An exposed tryptophan on a helix marked the site where a nanobody was modelled against its target, a bacterial plasmid stabilization system protein. Nearby lay aliphatic side chains, a basic stretch of helix and a strand bearing acidic and aromatic residues. All structures and binding outcomes here were computed, and none was measured.

Target sequence: MAEFEIFFKESVWKDIKKIPKKDLRKILKKIENLSDEPRPPGCEKLTGQERYRLRQGRYRIVYSIQENELTVWIVKISHRKDIYR

Starting nanobody: DVQLVESGGGLVQPGGSLRLSCAASGFPFDLFAMGWFRQAPGKEREFIGSISWDGSKTFYAVSEKGRFTISRDNSKNTLYLQMNSLRPEDTAVYYCAAALVPRRSDYSRYWGQGTLVTVSS

This is the structural model for those sequences.
């Protein structure tokens, strides 16, 4: 069974500090499951990009999949009201 | 400040057992996966295994299968490594580290200072 390794972009460590513990546990569990299935039900591929998005409650998890390296990179975790830069 | 402090290392004879502890402070321990690593003299740091935030999943390097057991007690903010059937090749400094998920996550952010385990007759 192929398992994907999961890495977090440095900026995500800042993202998680603002998230209540209860919500963060749910978010991290959803992220952990990407190791077994990087394209779970509910994921959305972002048009023209190698990035995917999942929702957990009011939060969005943006990640990329590097299929050949069996690697998932968590790029951003944001509240639904946040504006991208 | 985040601190991870390993203890329980020492001199042990081949075939013996040791239980290492890693006391954590300065962060919400029960939100983090934890890992054990070791580094023998002149070698690169080696992954031993990891455990999920609630202890429900553990992952071990194939070379350590069956001899080492990782556990945690979130009420004491403490991570454990039970090492059995120790061999001279297990001689190393043992480190604990924290990550967001229990596998090849980035462990570079929070590391302990290490505890020396020497296996020698």
């Amino acid at each position: 069974m192929a398992e994907f390794e999961i890495f977090f972009k440095e900026s995500v460590w800042k993202d998680i500090k603002k998230i209540p513990k209860k919500d963060l546990r749910k978010i991290l569990k959803k992220i952990e499951n990407l190791s077994d299935e990087p394209r779970p039900p509910g994921c959305e591929k972002l048009t023209g990009q190698e990035r995917y998005r999942l929702r957990q409650g009011r939060y969005r998890i943006v990640y990329s999949i590097q299929e050949n390296e069996l690697t998932v990179w968590i790029v951003k975790i944001s509240h639904r009201k946040d504006i991208y830069r | 400040d985040v601190q991870l402090v390993e203890s329980g290392g020492g001199l042990v004879q081949p075939g013996g057992s040791l239980r290492l502890s890693c006391a954590a402070s300065g962060f919400p321990f029960d939100l983090f996966a934890m890992g054990w690593f070791r580094q023998a003299p002149g070698k690169e740091r080696e992954f031993i295994g990891s455990i999920s935030w609630d202890g429900s999943k553990t992952f071990y390097a194939v070379s350590e299968k069956g001899r080492f057991t990782i556990s945690r007690d979130n009420s004491k903010n403490t991570l454990y490594l039970q090492m059995n059937s120790l061999r001279p090749e297990d001689t190393a400094v043992y480190y604990c580290a924290a990550a967001l998920v229990p596998r090849r996550s980035d462990y570079s952010r929070y590391w302990g200072q290490g505890t020396l385990v020497t296996v020698s007759s």

Residues were numbered sequentially along each chain, without an antibody scheme. Initially, the binder's CDR1 faced that tryptophan, W13, and target K21, L24 and R25, while CDR2 also reached R25. CDR3 spanned the target's helices and the strand around I6 and F8.

## Mutant 1: D30W

D30W replaced a CDR1 aspartate that formed salt bridges with target K21 and R25. With it in place, the target was predicted to be engaged worse than by the starting design, which was retained. No reliable pose emerged, but losing charge pairing with the basic helix was a plausible cost.

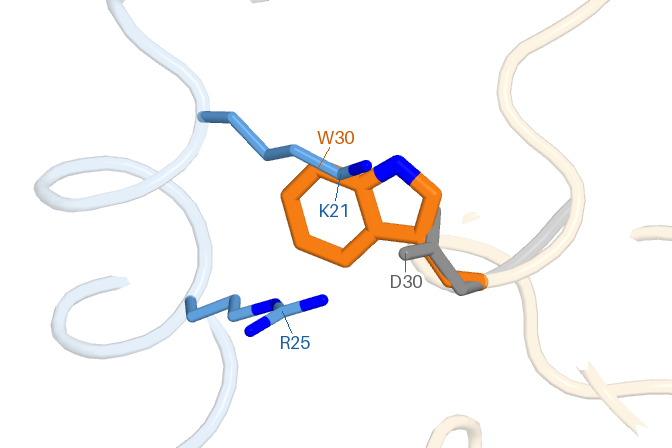
D30W overlaid on the earlier pose near target K21 and R25, with the old side chain gray, the new one orange and target residues blue. These views use one predicted model apiece and draw its polar contacts as dashes; the text counts only contacts that most of the models share.

## Mutant 2: L100G+P102W+S105Y

In CDR3, L100 had nestled against target F8, W13, I16 and L28, P102 had rested on E32, and S105 had grazed I6 and F7. The L100G+P102W+S105Y variant was expected to bind less tightly than the starting design. Its placement was uncertain. Glycine may have left the hydrophobic patch unfilled, although the changes could not be judged separately.

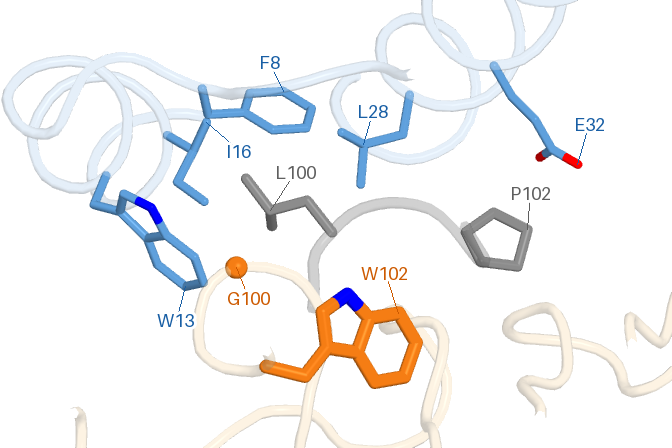
L100G and P102W overlaid on the earlier pose, with target F8, W13, I16, L28 and E32.

## Mutant 3: L100F+R104D+S105F

L100F+R104D+S105F altered the same leucine and serine, along with binder R104, which had brushed target E5. Checked in silico, it looked like a downgrade from the starting design and gave no dependable pose. Phenylalanine might have fitted the leucine's space poorly, or aspartate might have been repelled by E5.

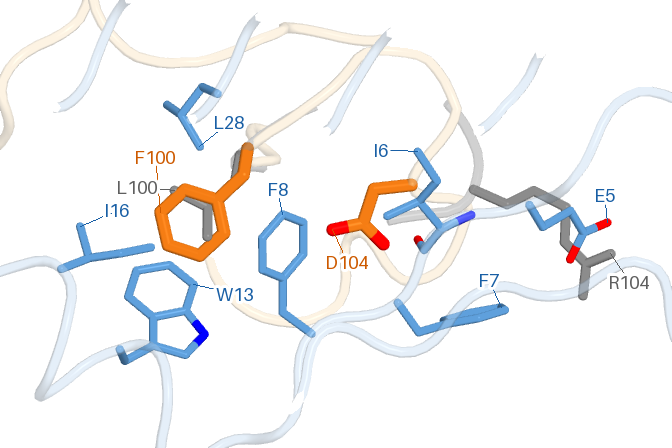
L100F and R104D with target E5, I6, F7, F8, W13, I16 and L28.

## Mutant 4: R103T

R103T removed a CDR3 salt bridge to target E3. The mutant was predicted to bind more avidly than the starting design and became the best design so far. Threonine only skimmed target I6, E32 and S35, so its contacts did not explain the gain. A compact side chain may have been easier to accommodate.

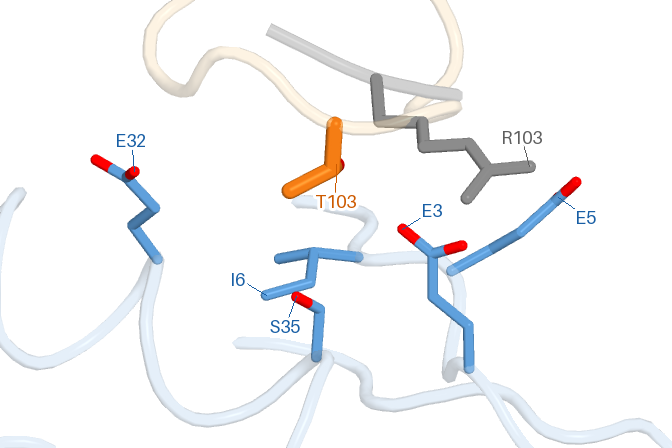
R103T with target E3, E5, I6, E32 and S35.

## Mutant 5: V101P

V101P changed a CDR3 valine lying against target I6, F8 and E32. Relative to the best design so far, the computed outcome was strongly negative for binding. The complex could not be modelled reliably. Proline lacks an amide hydrogen and restricts the backbone, so it may have distorted the loop.

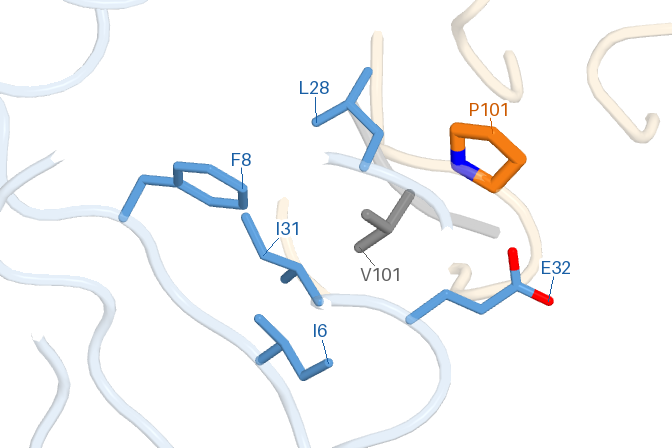
V101P with target I6, F8, L28, I31 and E32.

## Mutant 6: P102E

P102E replaced the CDR3 proline resting on target E32. It left the binder's predicted hold far looser than that of the best design so far. No trustworthy pose was obtained, but glutamate could have both repelled E32 and made the loop more flexible.

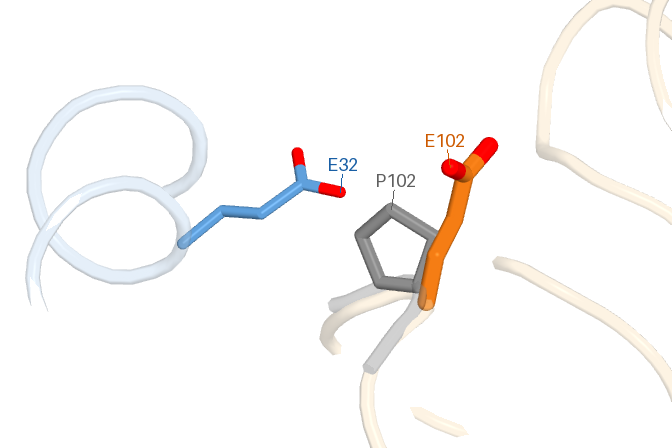
P102E beside target E32.

## Mutant 7: Y107N

Y107N changed a CDR3 tyrosine that had no consistent contact with the target. With asparagine in place, modelled engagement was far better than for the best design so far, and the change was carried forward with R103T.

N107 hydrogen-bonded to the backbone of target I6 and lay against F7, while binder T103 and S105 gained hydrogen bonds to target E5. Binder K57 lost a salt bridge to target E32, and binder D106 lost its packing against F7. The short amide probably helped the loop settle along the strand.

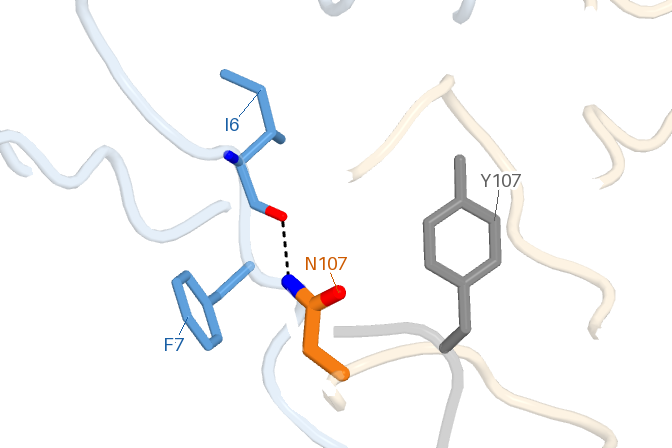
Y107N with target I6 and F7.

## Mutant 8: K57E+T103S+R104S

K57 in CDR2 had sat near the like-charged target K29. In CDR3, T103 had hydrogen-bonded to target E5, and R104 had packed and formed a salt bridge there. The K57E+T103S+R104S variant was expected to bind far less tightly than the best design so far.

E57 found no steady partner, and S104 merely grazed target I6 and F8. S103 made a backbone-to-backbone hydrogen bond with target I6 and also bonded to S35. These contacts apparently did not compensate for those lost at E5, though no single change could be blamed.

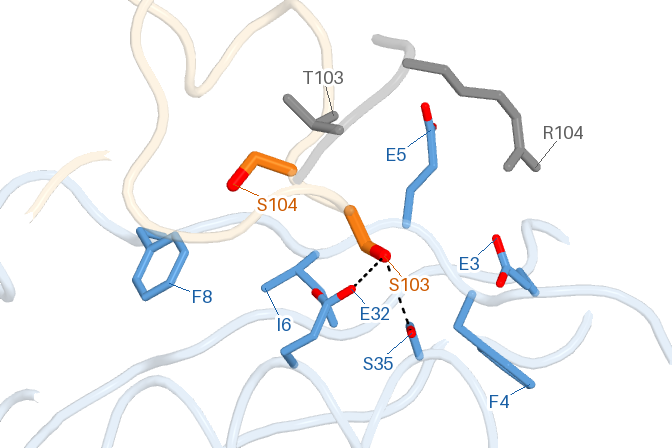
T103S and R104S with target E3, F4, E5, I6, F8, E32 and S35.

## Mutant 9: D30W

D30W again removed the salt bridges to target K21 and R25, now in the R103T+Y107N background. In silico, it looked like a step down from the best design so far. W30 lay against K21, while binder L31 lost its own packing there. That exchange seemingly failed to repay the lost charge pairing.

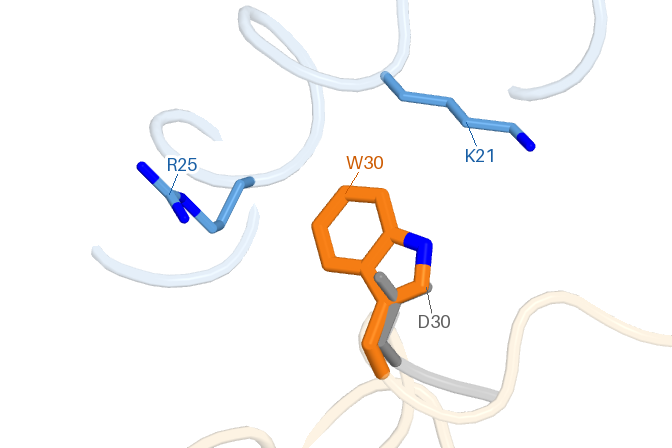
D30W with target K21 and R25.

## Mutant 10: D30S+V101K+R109A

Binder D30 had paired with target K21 and R25, and V101 had contacted I6, F8 and E32. R109 in CDR3 had formed a salt bridge with target E10 while leaning on W13. Computed against the best design so far, D30S+V101K+R109A was strongly negative for binding.

S30 hydrogen-bonded to K21, and A109 kept only the W13 contact. K101 paired with target E3, packed against E32 and hydrogen-bonded to S35. The pose shifted, giving CDR1 new packing against target L24 and L28 but parting binder L100 from W13 and binder W53 from R25. Those losses, with that of the E10 bridge, may have outweighed the gains.

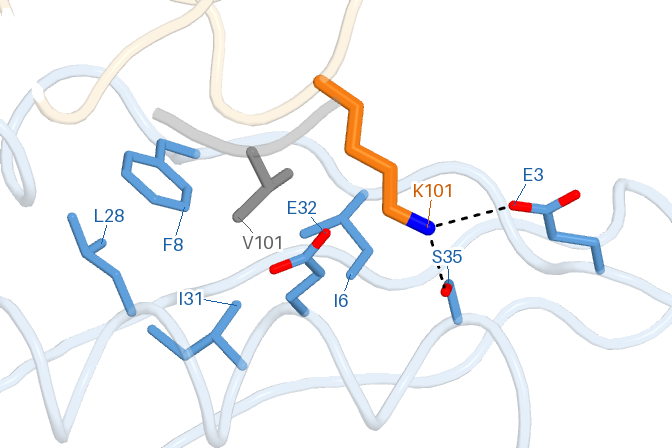
V101K with target E3, I6, F8, L28, I31, E32 and S35.

## Mutant 11: F32H

F32H replaced the CDR1 phenylalanine packed against target W13. It left the modelled hold much looser than that of the best design so far. Histidine scarcely reached W13, suggesting that a smaller, more polar ring covered the indole poorly.

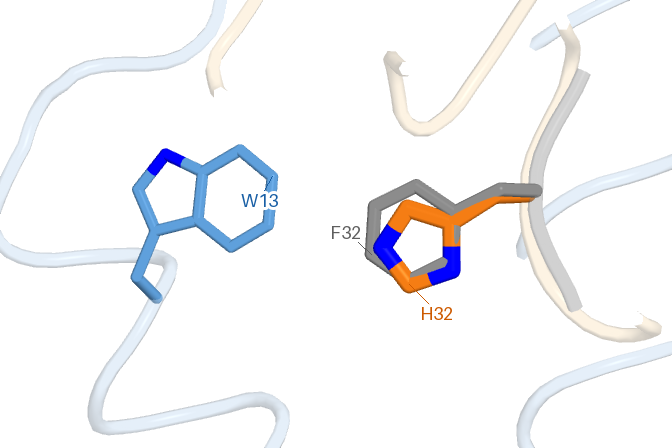
F32H beside target W13.

## Mutant 12: P28T+D30W+S52N

In CDR1, P28 had brushed target K21, and D30 had bridged to K21 and R25. S52 in CDR2 had lacked a steady contact. With P28T+D30W+S52N in place, predicted engagement was better than for the best design so far, and all three changes were carried forward.

T28 hydrogen-bonded to and packed against K21, W30 lay against K21 and R25, and N52 grazed target E32. Backbone hydrogen bonds also appeared between binder L31 and target R25, and between binder R104 and target E5. Since D30W alone had fared worse, tryptophan probably needed its accompanying changes to suit these long basic side chains, or was simply tolerated alongside them.

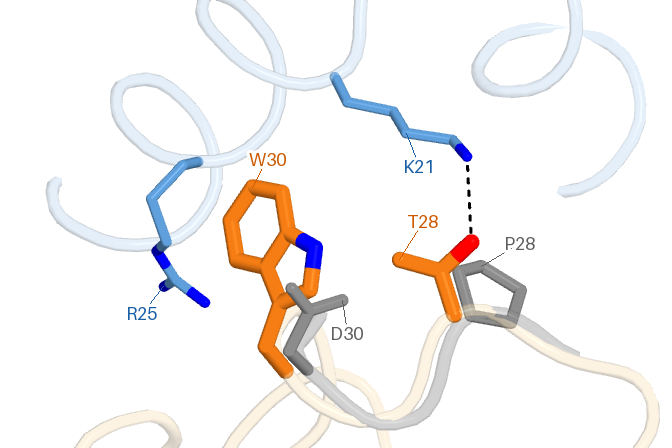
D30W and P28T with target K21 and R25.

## Mutant 13: P102R+R104L+R109Y

In CDR3, P102 had rested on target E32, R104 had held E5, and R109 had contacted E10 and W13. The P102R+R104L+R109Y variant was expected to bind far less tightly than the best design so far. Its pose remained unresolved. Neither leucine nor tyrosine could preserve the arginines' salt bridges, which likely contributed.

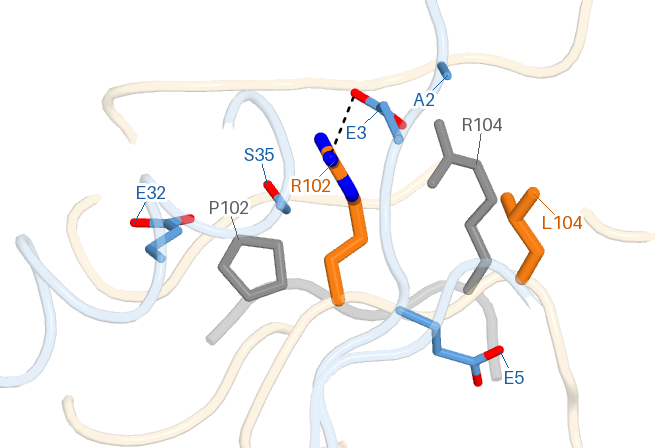
R104L and P102R with target A2, E3, E5, E32 and S35.

## Mutant 14: L31D

L31D changed a CDR1 leucine that packed against target K21 and R25 and made a backbone hydrogen bond to R25. Checked computationally, it looked like a large downgrade from the best design so far.

Aspartate formed a salt bridge with K21, but the leucine's contacts disappeared. Binder T28 also stopped packing against K21, and binder T103 and R104 lost hydrogen bonds to target E5. The leucine had probably helped seat both loops.

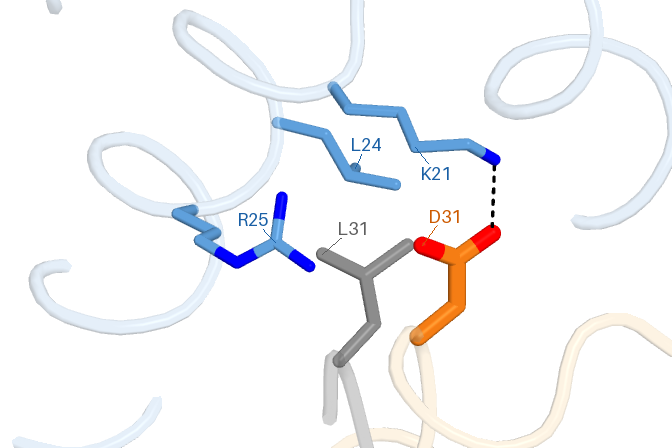
L31D with target K21, L24 and R25.

## Mutant 15: W30D+W53D+R104N

Binder W30 had covered target K21 and R25, W53 in CDR2 had leaned on R25, and R104 had held E5. The W30D+W53D+R104N mutant was predicted to bind less avidly than the best design so far.

D30 regained its salt bridges and made a backbone hydrogen bond to R25, while binder L31 lost its own. D53 also paired with R25, but N104 hardly reached E5. The added charge pairs seemingly could not replace the aromatic packing and the arginine's contacts together.

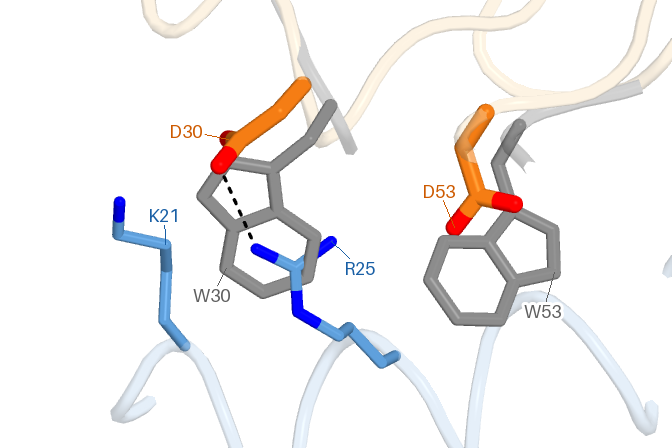
W30D and W53D with target K21 and R25.

## Mutant 16: R109Y

R109Y replaced the CDR3 arginine that paired with target E10 and lay against W13. This mutant was expected to bind far less avidly than the best design so far.

Tyrosine made no lasting contact. Binder S105 gained contacts with target E5 and F7, but binder N107 lost its hydrogen bond to the target I6 backbone. Arginine probably suited this position because it offered both a positive charge and a flat surface for the indole.

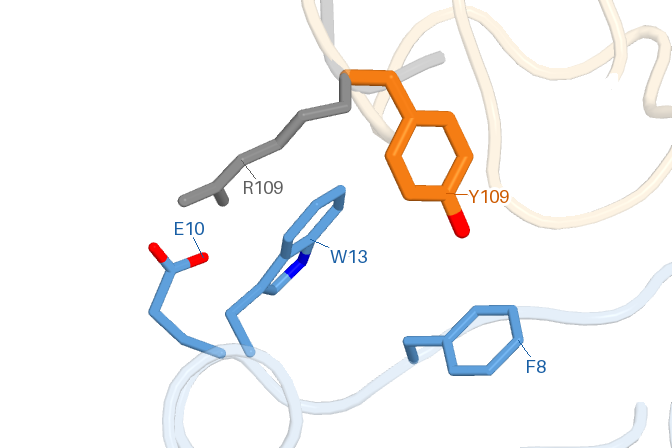
R109Y with target F8, E10 and W13.

## The best design and the target's preferences

The best design overall was mutant 12, which carried P28T+D30W+S52N+R103T+Y107N. It had a confidently modelled interface and was predicted to bind far better than the starting nanobody.

Final sequence: DVQLVESGGGLVQPGGSLRLSCAASGFTFWLFAMGWFRQAPGKEREFIGSINWDGSKTFYAVSEKGRFTISRDNSKNTLYLQMNSLRPEDTAVYYCAAALVPTRSDNSRYWGQGTLVTVSS

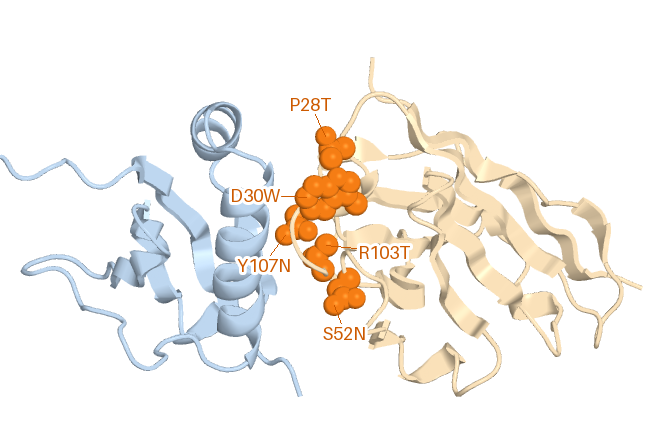
The whole final complex, with the target pale blue, the binder pale orange and side chains that differ from the start as orange spheres.

The predictions favored a nonpolar center, with binder L100 on target F8, W13, I16 and L28, V101 and P102 beside it, and F32 against W13. They also favored arginine at binder 109 for target E10 and W13. Along the strand, they preferred compact polar residues, with binder T103 and S105 joining R104 at target E5 and N107 reaching the I6 backbone. On the basic helix, the preferred arrangement packed binder T28, W30, L31 and W53 around target K21 and R25, although W30 was favored only in combination.

The predictions argued against proline at binder 101, acidic residues at 31 or 102, histidine at 32 and tyrosine at 109. Replacing binder L100, R104 or W53 was also disfavored, though only ever tested with other changes. A new salt bridge generally did not improve predicted binding when it came at the expense of packing.